# Substitutions in a nanobody designed against a Chlorobiales hydrolase-like protein

The target is the KANL3/Tex30 alpha/beta hydrolase-like domain-containing protein from Chlorobiales.

Target sequence: MASTKIVKNICINGDAGKLEAIFNPVEKPKFLAVVCHPHPLYQGTMHNKVVVHAAKALASLGGAVLRFNFRGVMASDGAYDNGNGEEQDVKSAVNFLVNEYSADEVPLFVVGFSFGAWVGLKYGAHDDRVQFLIGLGLPLRMFSVEKFMKSTKPKLLIWGDSDELCPMDDVNQLVRSLSEPKEVRIVAKADHFFTGQLQGMTSFLEDWVKQRILQ

Starting nanobody, numbered sequentially rather than by an antibody scheme: QVQLVESGGGLVQPGGSLRLSCAASGFTIENTFMTWVRQAPGKGPEWIADIFGEIPKIRDDSTKGRFTISRDNAKNTLYLQMTSLKPEDTALYYCTALRFHPGGEPGFRLYRGPGTQVTVSS

Computed backbone of the complex, before any changes:
């Protein structure tokens, strides 16, 4: 029998109004995950290939996964707010999953790609309901990481070694300053979008998450 | 139709100041990742400073505290203010714009201008 992926197109309530989302429910999830999309001004949406591949990898591990469009993206209400209002959108996504699975005591992951890594980790570092932080292609040339650099939540950071927004010198400098626990994985020959290397990225993601849900 | 045109270079004595301009057309710089780059003869490119959505970032330690990146959105123009210039700052200076691939496909397209020469000499 072919595996059936349950995917629901829903709206969640946010401070700026309704946010459109794609929800992969699981009856007894091993964990919860919010996946944050890349920069709205660079045509980022919850349909971005990196976001979709990350969400599918998490769902395959038994996660209940929510992707959503930030304020002002596609049919989501509101307007781009330079990362400030978008933190409230991440909060709304976390609220949805926690309320949907209020009887389950499972870890919650905040996962983000590019802009979504910046906003997601910035918010997730300070929400006690979030246990794990995952940043994909965190663009160190664009954003300050000061807001989550001191977090002691376990974090996984994945970059391509050819990512123009994340030079290896900047990555190495950040890693020296980033609080433990932390893990860094570098995908060889990968650009910012992990073009042609998405499986390398998802393999690192899957391996790290598996270790966390066995604990 | 994307075009970047730098100006403001020239010959300057050590300790002097220059303001470089990068006039952009065919797109709006306000929400575009913009960079100043320099390249001295026989050397690879050096990324000097970036500006996008956040506080501007000076990337090169040797220019930190001496160079400032800024933009004027109304004039669609990027600037590099340089002070306390040294002979080792002699280079071709150009700006770049990082834009999405047309049609919404993943990926970036890098645009650059022809550059403006800065020569720091006694």
């Amino acid at each position: 029998m072919a595996s059936t992926k349950i995917v629901k197109n829903i709206c969640i309530n946010g401070d700026a109004g309704k946010l459109e989302a794609i929800f992969n429910p699981v009856e007894k999830p091993k964990f919860l995950a919010v996946v944050c999309h890349p920069h709205p001004l660079y045509q980022g949406t919850m349909h971005n290939k990196v976001v979709v591949h990350a969400a599918k990898a998490l769902a395959s591990l038994g996660g209940a996964v929510l992707r959503f469009n930030f304020r002002g993206v596609m049919a989501s209400d509101g307007a781009y707010d330079n990362g400030n209002g978008e933190e409230q959108d991440v909060k709304s996504a976390v609220n949805f999953l926690v309320n949907e699975y209020s009887a389950d005591e499972v870890p919650l992951f905040v996962v983000g790609f590019s802009f979504g890594a910046w906003v997601g980790l910035k918010y997730g570092a300070h929400d006690d309901r979030v246990q794990f932080l995952i940043g994909l292609g965190l663009p160190l040339r664009m954003f300050s990481v000061e807001k989550f650099m001191k977090s002691t939540k376990p974090k996984l950071l994945i970059w391509g070694d050819s990512d123009e927004l994340c030079p290896m010198d900047d990555v190495n400098q950040l890693v020296r300053s980033l609080s433990e626990p932390k893990e860094v994985r570098i995908v060889a020959k990968a650009d910012h979008f992990f073009t042609g290397q998405l499986q390398g990225m998802t393999s690192f993601l899957e391996d790290w998450v598996k270790q966390r849900i066995l604990q | 139709q994307v075009q970047l045109v730098e100006s403001g270079g020239g010959l300057v004595q050590p300790g002097g100041s220059l303001r470089l301009s990068c006039a952009a057309s065919g797109f709006t710089i306000e929400n575009t990742f913009m960079t100043w780059v320099r390249q001295a003869p026989g050397k690879g490119p050096e990324w000097i400073a970036d500006i996008f959505g956040e506080i501007p970032k000076i990337r090169d330690d040797s220019t930190k505290g001496r160079f400032t990146i800024s933009r004027d959105n109304a004039k669609n123009t990027l600037y590099l203010q340089m002070t306390s210039l040294k002979p080792e700052d002699t280079a071709l200076y150009y700006c770049t714009a990082l834009r999405f691939h047309p049609g919404g496909e993943p990926g970036f397209r890098l645009y650059r201008g022809p550059g403006t020469q800065v020569t720091v000499s006694s």

All structures and binding effects described here come from computation, not experiment.

## Phenylalanine 108 to methionine

The first design places methionine at Phe108 in the binder's CDR3, where the ring rests against the target's Tyr42, Leu165, His192 and Phe193. It scores below the starting design, which remains the current lead. No reliable binding geometry emerges, but a flexible chain may fit this largely aromatic patch less well than a flat ring.

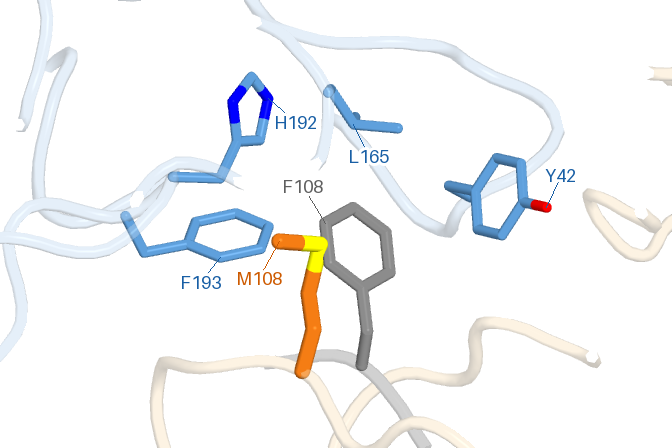
Phenylalanine 108 (gray) to methionine (orange), with the target's Tyr42, Leu165, His192 and Phe193 in blue. Dashes in these pictures mark polar contacts in a single prediction; the description keeps to bonds found in a majority of the models.

## Isoleucine 55 to tyrosine

Tyrosine replaces the binder's Ile55, a CDR2 residue with no consistent target contact. Predicted affinity increases, and this design becomes the current lead. Tyr55 lies against target Phe143, which the binder's Phe52 now also touches. The larger side chain probably extends the interface to a ring that isoleucine does not engage.

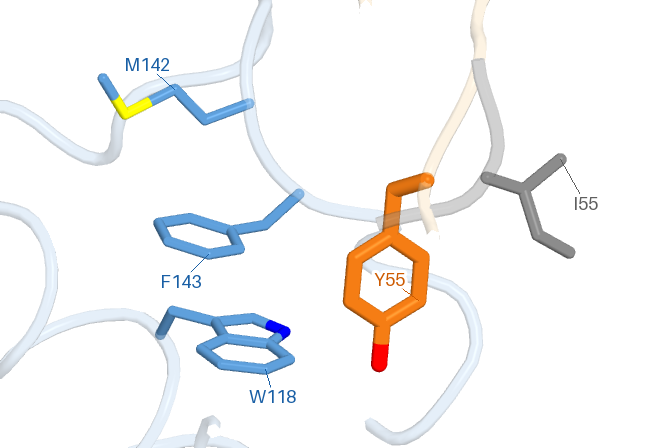
Isoleucine 55 to tyrosine, with target Trp118, Met142 and Phe143.

## Phenylalanine 100 to leucine

In CDR3, Phe100 contacts the target's Tyr42, Gln43 and Phe193. With leucine there, the design is predicted to bind more tightly, so Leu100 joins Tyr55 in the current lead. Leucine keeps the same partners, while binder Pro106 gains contact with target Thr195. A smaller hydrophobic residue may let the loop settle more closely.

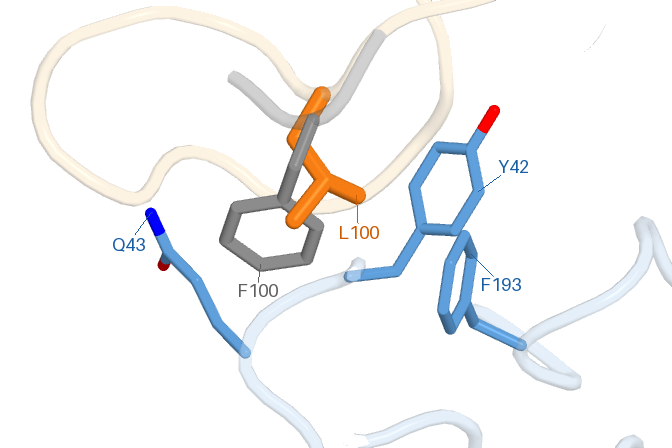
Phenylalanine 100 to leucine, with target Tyr42, Gln43 and Phe193.

## Aspartate 50 to tyrosine

The binder's Asp50, in CDR2, forms a salt bridge with target Arg141. Substituting tyrosine gives a design that scores far below the current lead. Its placement on the target is uncertain, though losing the negative charge opposite the arginine is a likely cause.

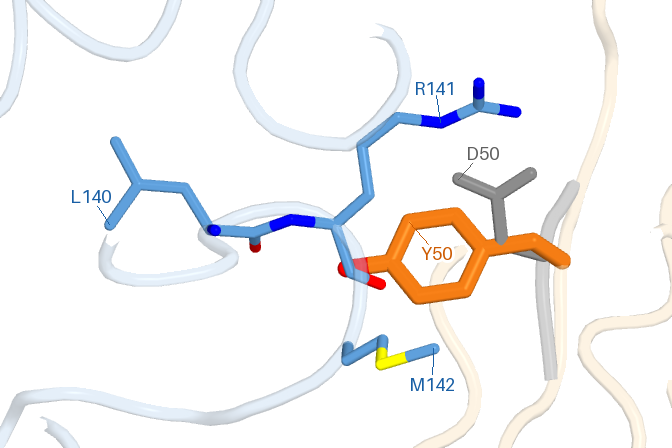
Aspartate 50 to tyrosine, overlaid on the earlier design's pose, with target Leu140, Arg141 and Met142.

## Arginine 59 to asparagine

Asparagine replaces CDR2's Arg59, which forms a salt bridge with target Asp170 and lies against target Arg141 despite their like charges. Predicted affinity decreases sharply, and the complex cannot be modelled reliably. Short, neutral asparagine presumably gives up an attraction to Asp170 that outweighs any repulsion from Arg141.

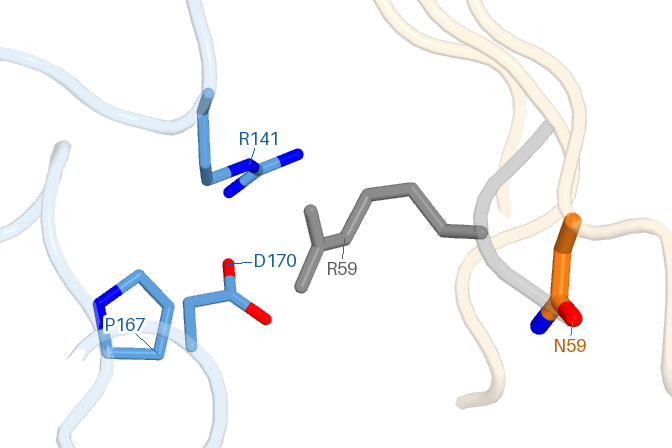
Arginine 59 to asparagine, with target Arg141, Pro167 and Asp170.

## Aspartate 50 to tryptophan

This design exchanges the binder's Asp50, the charge partner of target Arg141, for tryptophan. It is expected to be a much weaker binder and has no dependable bound structure. Although aromatic rings can stack against arginine, the bulky indole apparently cannot stand in for the carboxylate.

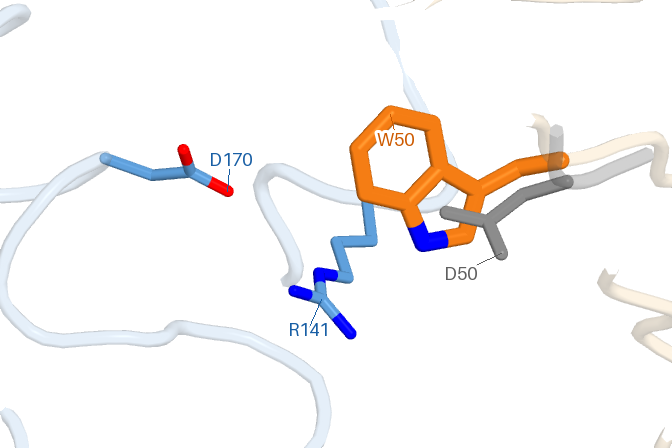
Aspartate 50 to tryptophan, with target Arg141 and Asp170.

## Phenylalanine 108 to leucine

In the current lead, Phe108 touches the target's Tyr42, Glu164, Leu165, His192 and Phe193. A design with leucine here is predicted to bind more weakly. Leu108 reaches only Tyr42 and Phe193; elsewhere, binder Leu100 loses target Phe193 and binder Pro106 loses target Thr195. The ring thus seems both to span the patch and to support the surrounding loop.

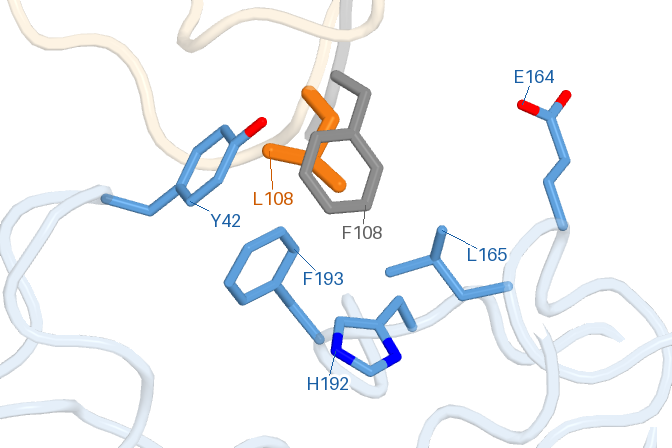
Phenylalanine 108 to leucine, with target Tyr42, Glu164, Leu165, His192 and Phe193.

## Arginine 59 to glutamate

Glutamate reverses the charge of the binder's Arg59, which sits beside target Arg141 and pairs with target Asp170. The design scores far below the current lead, and its contacts cannot be assigned with confidence. An acid might attract Arg141, but any such benefit appears small beside the cost of losing the bridge to Asp170.

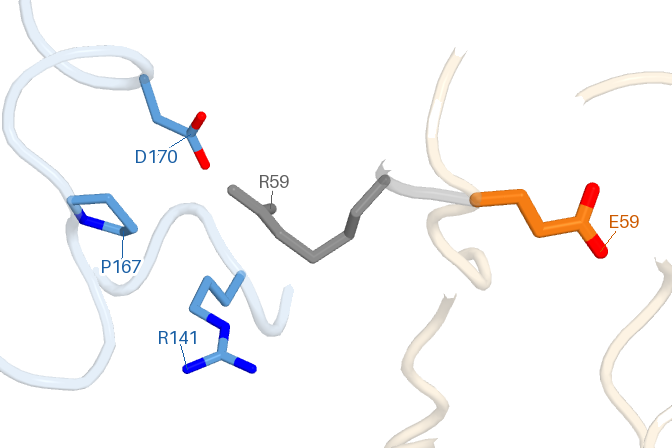
Arginine 59 to glutamate, overlaid on the earlier design's pose, with target Arg141, Pro167 and Asp170.

## Aspartate 50 to glutamine

Here the binder's Asp50, paired with target Arg141, becomes glutamine, a polar but neutral residue. Predicted affinity decreases greatly, and no clear binding mode is found. Since an amide fails as the aromatic residues do, missing charge is a more plausible shared cause than bulk alone.

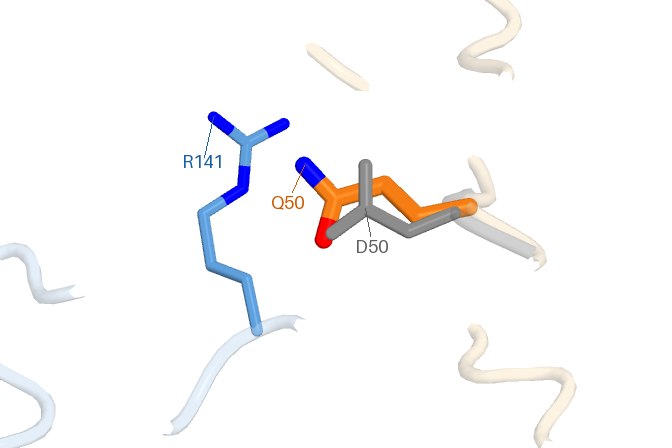
Aspartate 50 to glutamine, overlaid on the earlier design's pose, with target Arg141.

## Lysine 57 to asparagine

Lys57 in CDR2 only grazes the target's Leu140 and Asp170 in the current lead. With asparagine in its place, the design is predicted to bind far more weakly and cannot be positioned reliably. Such marginal contacts do not explain so large an effect, although positive charge near Asp170 may contribute.

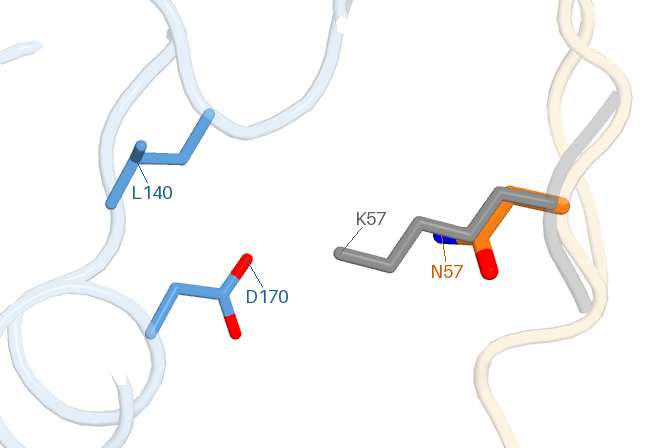
Lysine 57 to asparagine, overlaid on the earlier design's pose, with target Leu140 and Asp170.

## Phenylalanine 108 to valine

Valine replaces the binder's Phe108 against the target's Tyr42, Glu164, Leu165, His192 and Phe193. The result is expected to be a weaker binder than the current lead. Like leucine, valine retains only Tyr42 and Phe193, while the binder's Leu100 and Pro106 part from target Phe193 and Thr195, respectively. Hydrophobicity without the ring's breadth appears insufficient.

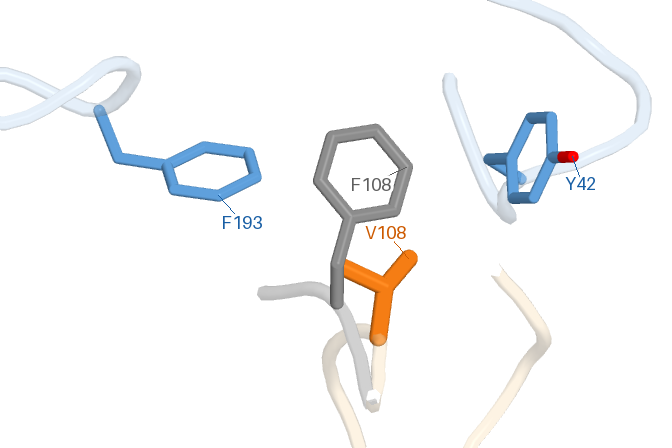
Phenylalanine 108 to valine, with the old binder overlaid on the new pose beside target Tyr42 and Phe193.

## Tyrosine 55 to phenylalanine

This substitution removes the hydroxyl from the binder's Tyr55, which now contacts the target's Met142, Phe143 and Ser144. Predicted affinity is essentially unchanged, and the current lead keeps tyrosine. Phe55 meets target Trp118 and Phe143, suggesting that the shared ring contact with Phe143 matters more than the hydroxyl.

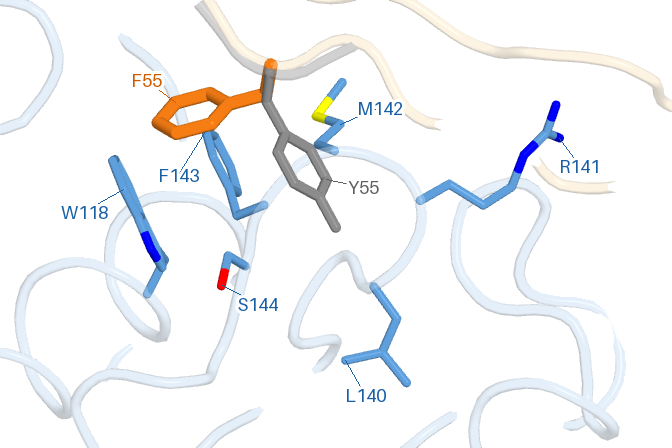
Tyrosine 55 to phenylalanine, with target residues including Trp118, Met142, Phe143 and Ser144.

## Phenylalanine 33 to tryptophan

Phe33 in CDR1 nestles against the target's Arg141, Met142 and Leu165 and makes a backbone hydrogen bond to target Tyr42. The design carrying tryptophan here scores far below the current lead. No trustworthy complex is available to show why, but the larger ring may crowd the site.

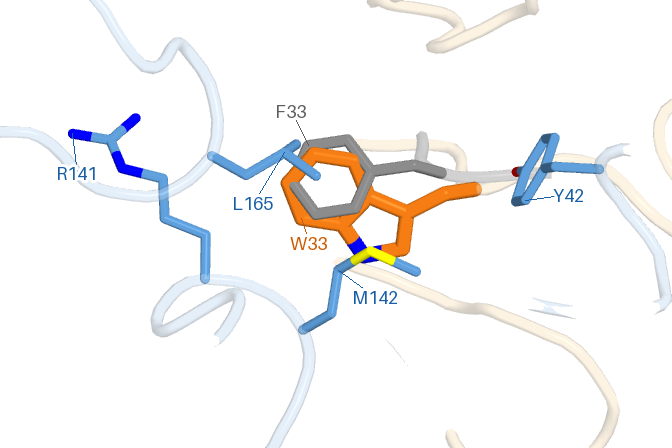
Phenylalanine 33 to tryptophan, with target Tyr42, Arg141, Met142 and Leu165.

## Phenylalanine 33 to leucine

Leucine next replaces the binder's Phe33, amid the target's Tyr42, Arg141, Met142 and Leu165. The design scores above the current lead, and Leu33 is carried forward. It keeps Arg141 and Met142, while binder Asn31 now makes a backbone hydrogen bond to Tyr42. Binder positions 33 and 98 both lose their bonds to Tyr42 and their contacts with Leu165, and binder Pro106 leaves target Thr195. These changes do not readily explain the gain, though an easier fit for a smaller residue would agree with the tryptophan result.

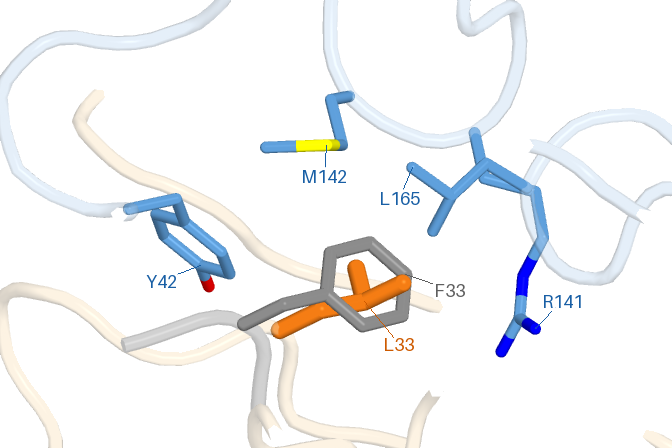
Phenylalanine 33 to leucine, with target Tyr42, Arg141, Met142 and Leu165.

## Arginine 59 to histidine

Histidine takes the place of the binder's Arg59, still near target Arg141 and bridged to target Asp170. Predicted affinity decreases. His59 only brushes those residues, probably because it is too short, and too rarely charged, to sustain the salt bridge.

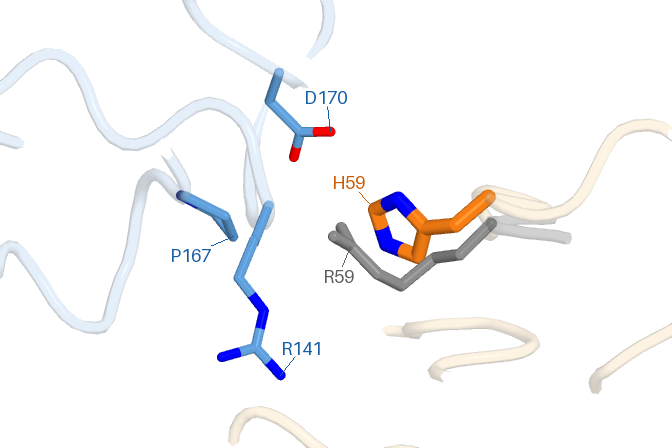
Arginine 59 to histidine, with target Arg141, Pro167 and Asp170.

## Aspartate 50 to glutamine alongside Leu33

With Leu33 present, the binder's Asp50 still pairs with target Arg141, and glutamine is substituted again. This design is expected to be a far weaker binder than the current lead. Its bound arrangement is unresolved, but the need for an acid here seems to persist.

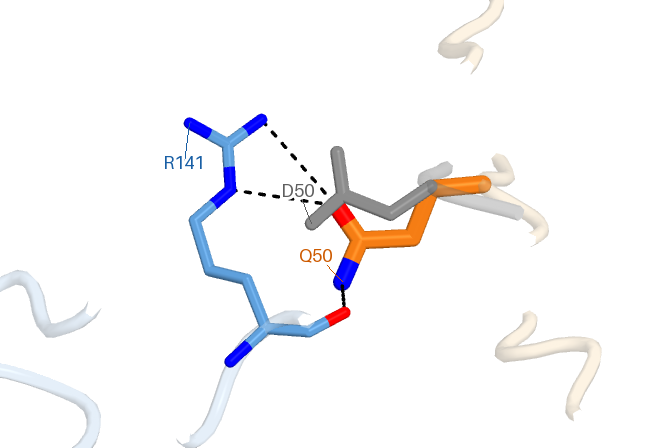
Aspartate 50 to glutamine, with target Arg141.

## Threonine 32 to serine

Serine removes a methyl group from CDR1's Thr32, which makes glancing contact with target Tyr42. The design is predicted to bind more weakly, so threonine stays. Ser32 has no persistent target contact. So small a change at the interface explains little, but threonine's branching may help shape the loop.

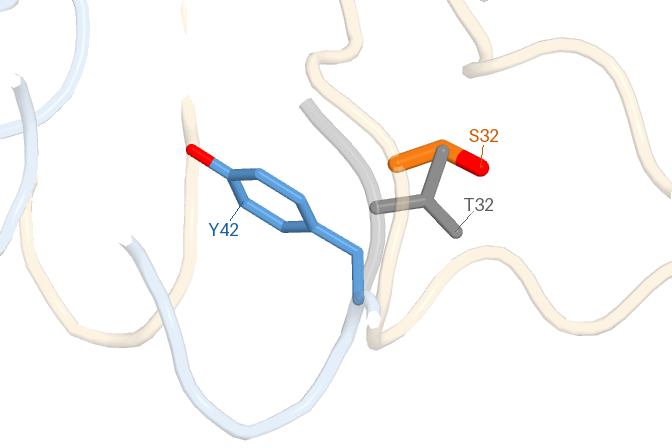
Threonine 32 to serine, with target Tyr42.

## Leu33, Tyr55 and Leu100 together

The best design combines isoleucine 55 to tyrosine, phenylalanine 100 to leucine and phenylalanine 33 to leucine. It is predicted to bind far more tightly than the starting nanobody, through a confidently modelled interface.

Final sequence: QVQLVESGGGLVQPGGSLRLSCAASGFTIENTLMTWVRQAPGKGPEWIADIFGEYPKIRDDSTKGRFTISRDNAKNTLYLQMTSLKPEDTALYYCTALRLHPGGEPGFRLYRGPGTQVTVSS

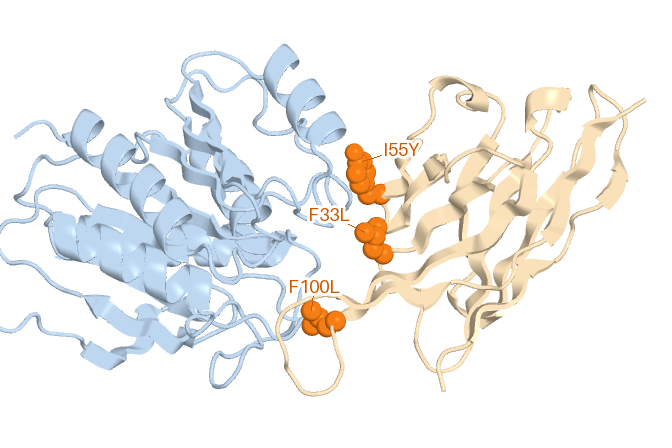
The final complex, with the target pale blue, the binder pale orange and the substituted side chains at 33, 55 and 100 as orange spheres.

On this site, made mostly of loops, the predictions favor complementary charges in CDR2. The binder's Asp50 pairs with target Arg141, which also hydrogen bonds to binder Thr35. The long, basic Lys57 and Arg59 both bridge to Asp170 on a target helix in the final model, and Lys57 also bonds to the backbone of target Leu140.

Around these charges, the predictions favor hydrophobic side chains of particular sizes. Phenylalanine suits binder position 108, against the target's Glu164, Leu165, His192 and Phe193. Tyrosine or phenylalanine suits position 55, joining binder Phe52 on target Phe143. Leucine is preferred at 33, against target Arg141 and Met142, and at 100, against target Tyr42 and Phe193. The same predictions argue against neutralizing the binder's Asp50, Lys57 or Arg59, reversing the charge at 59, replacing the ring at 108 with a nonaromatic chain, enlarging 33 to tryptophan, or trimming Thr32 to serine.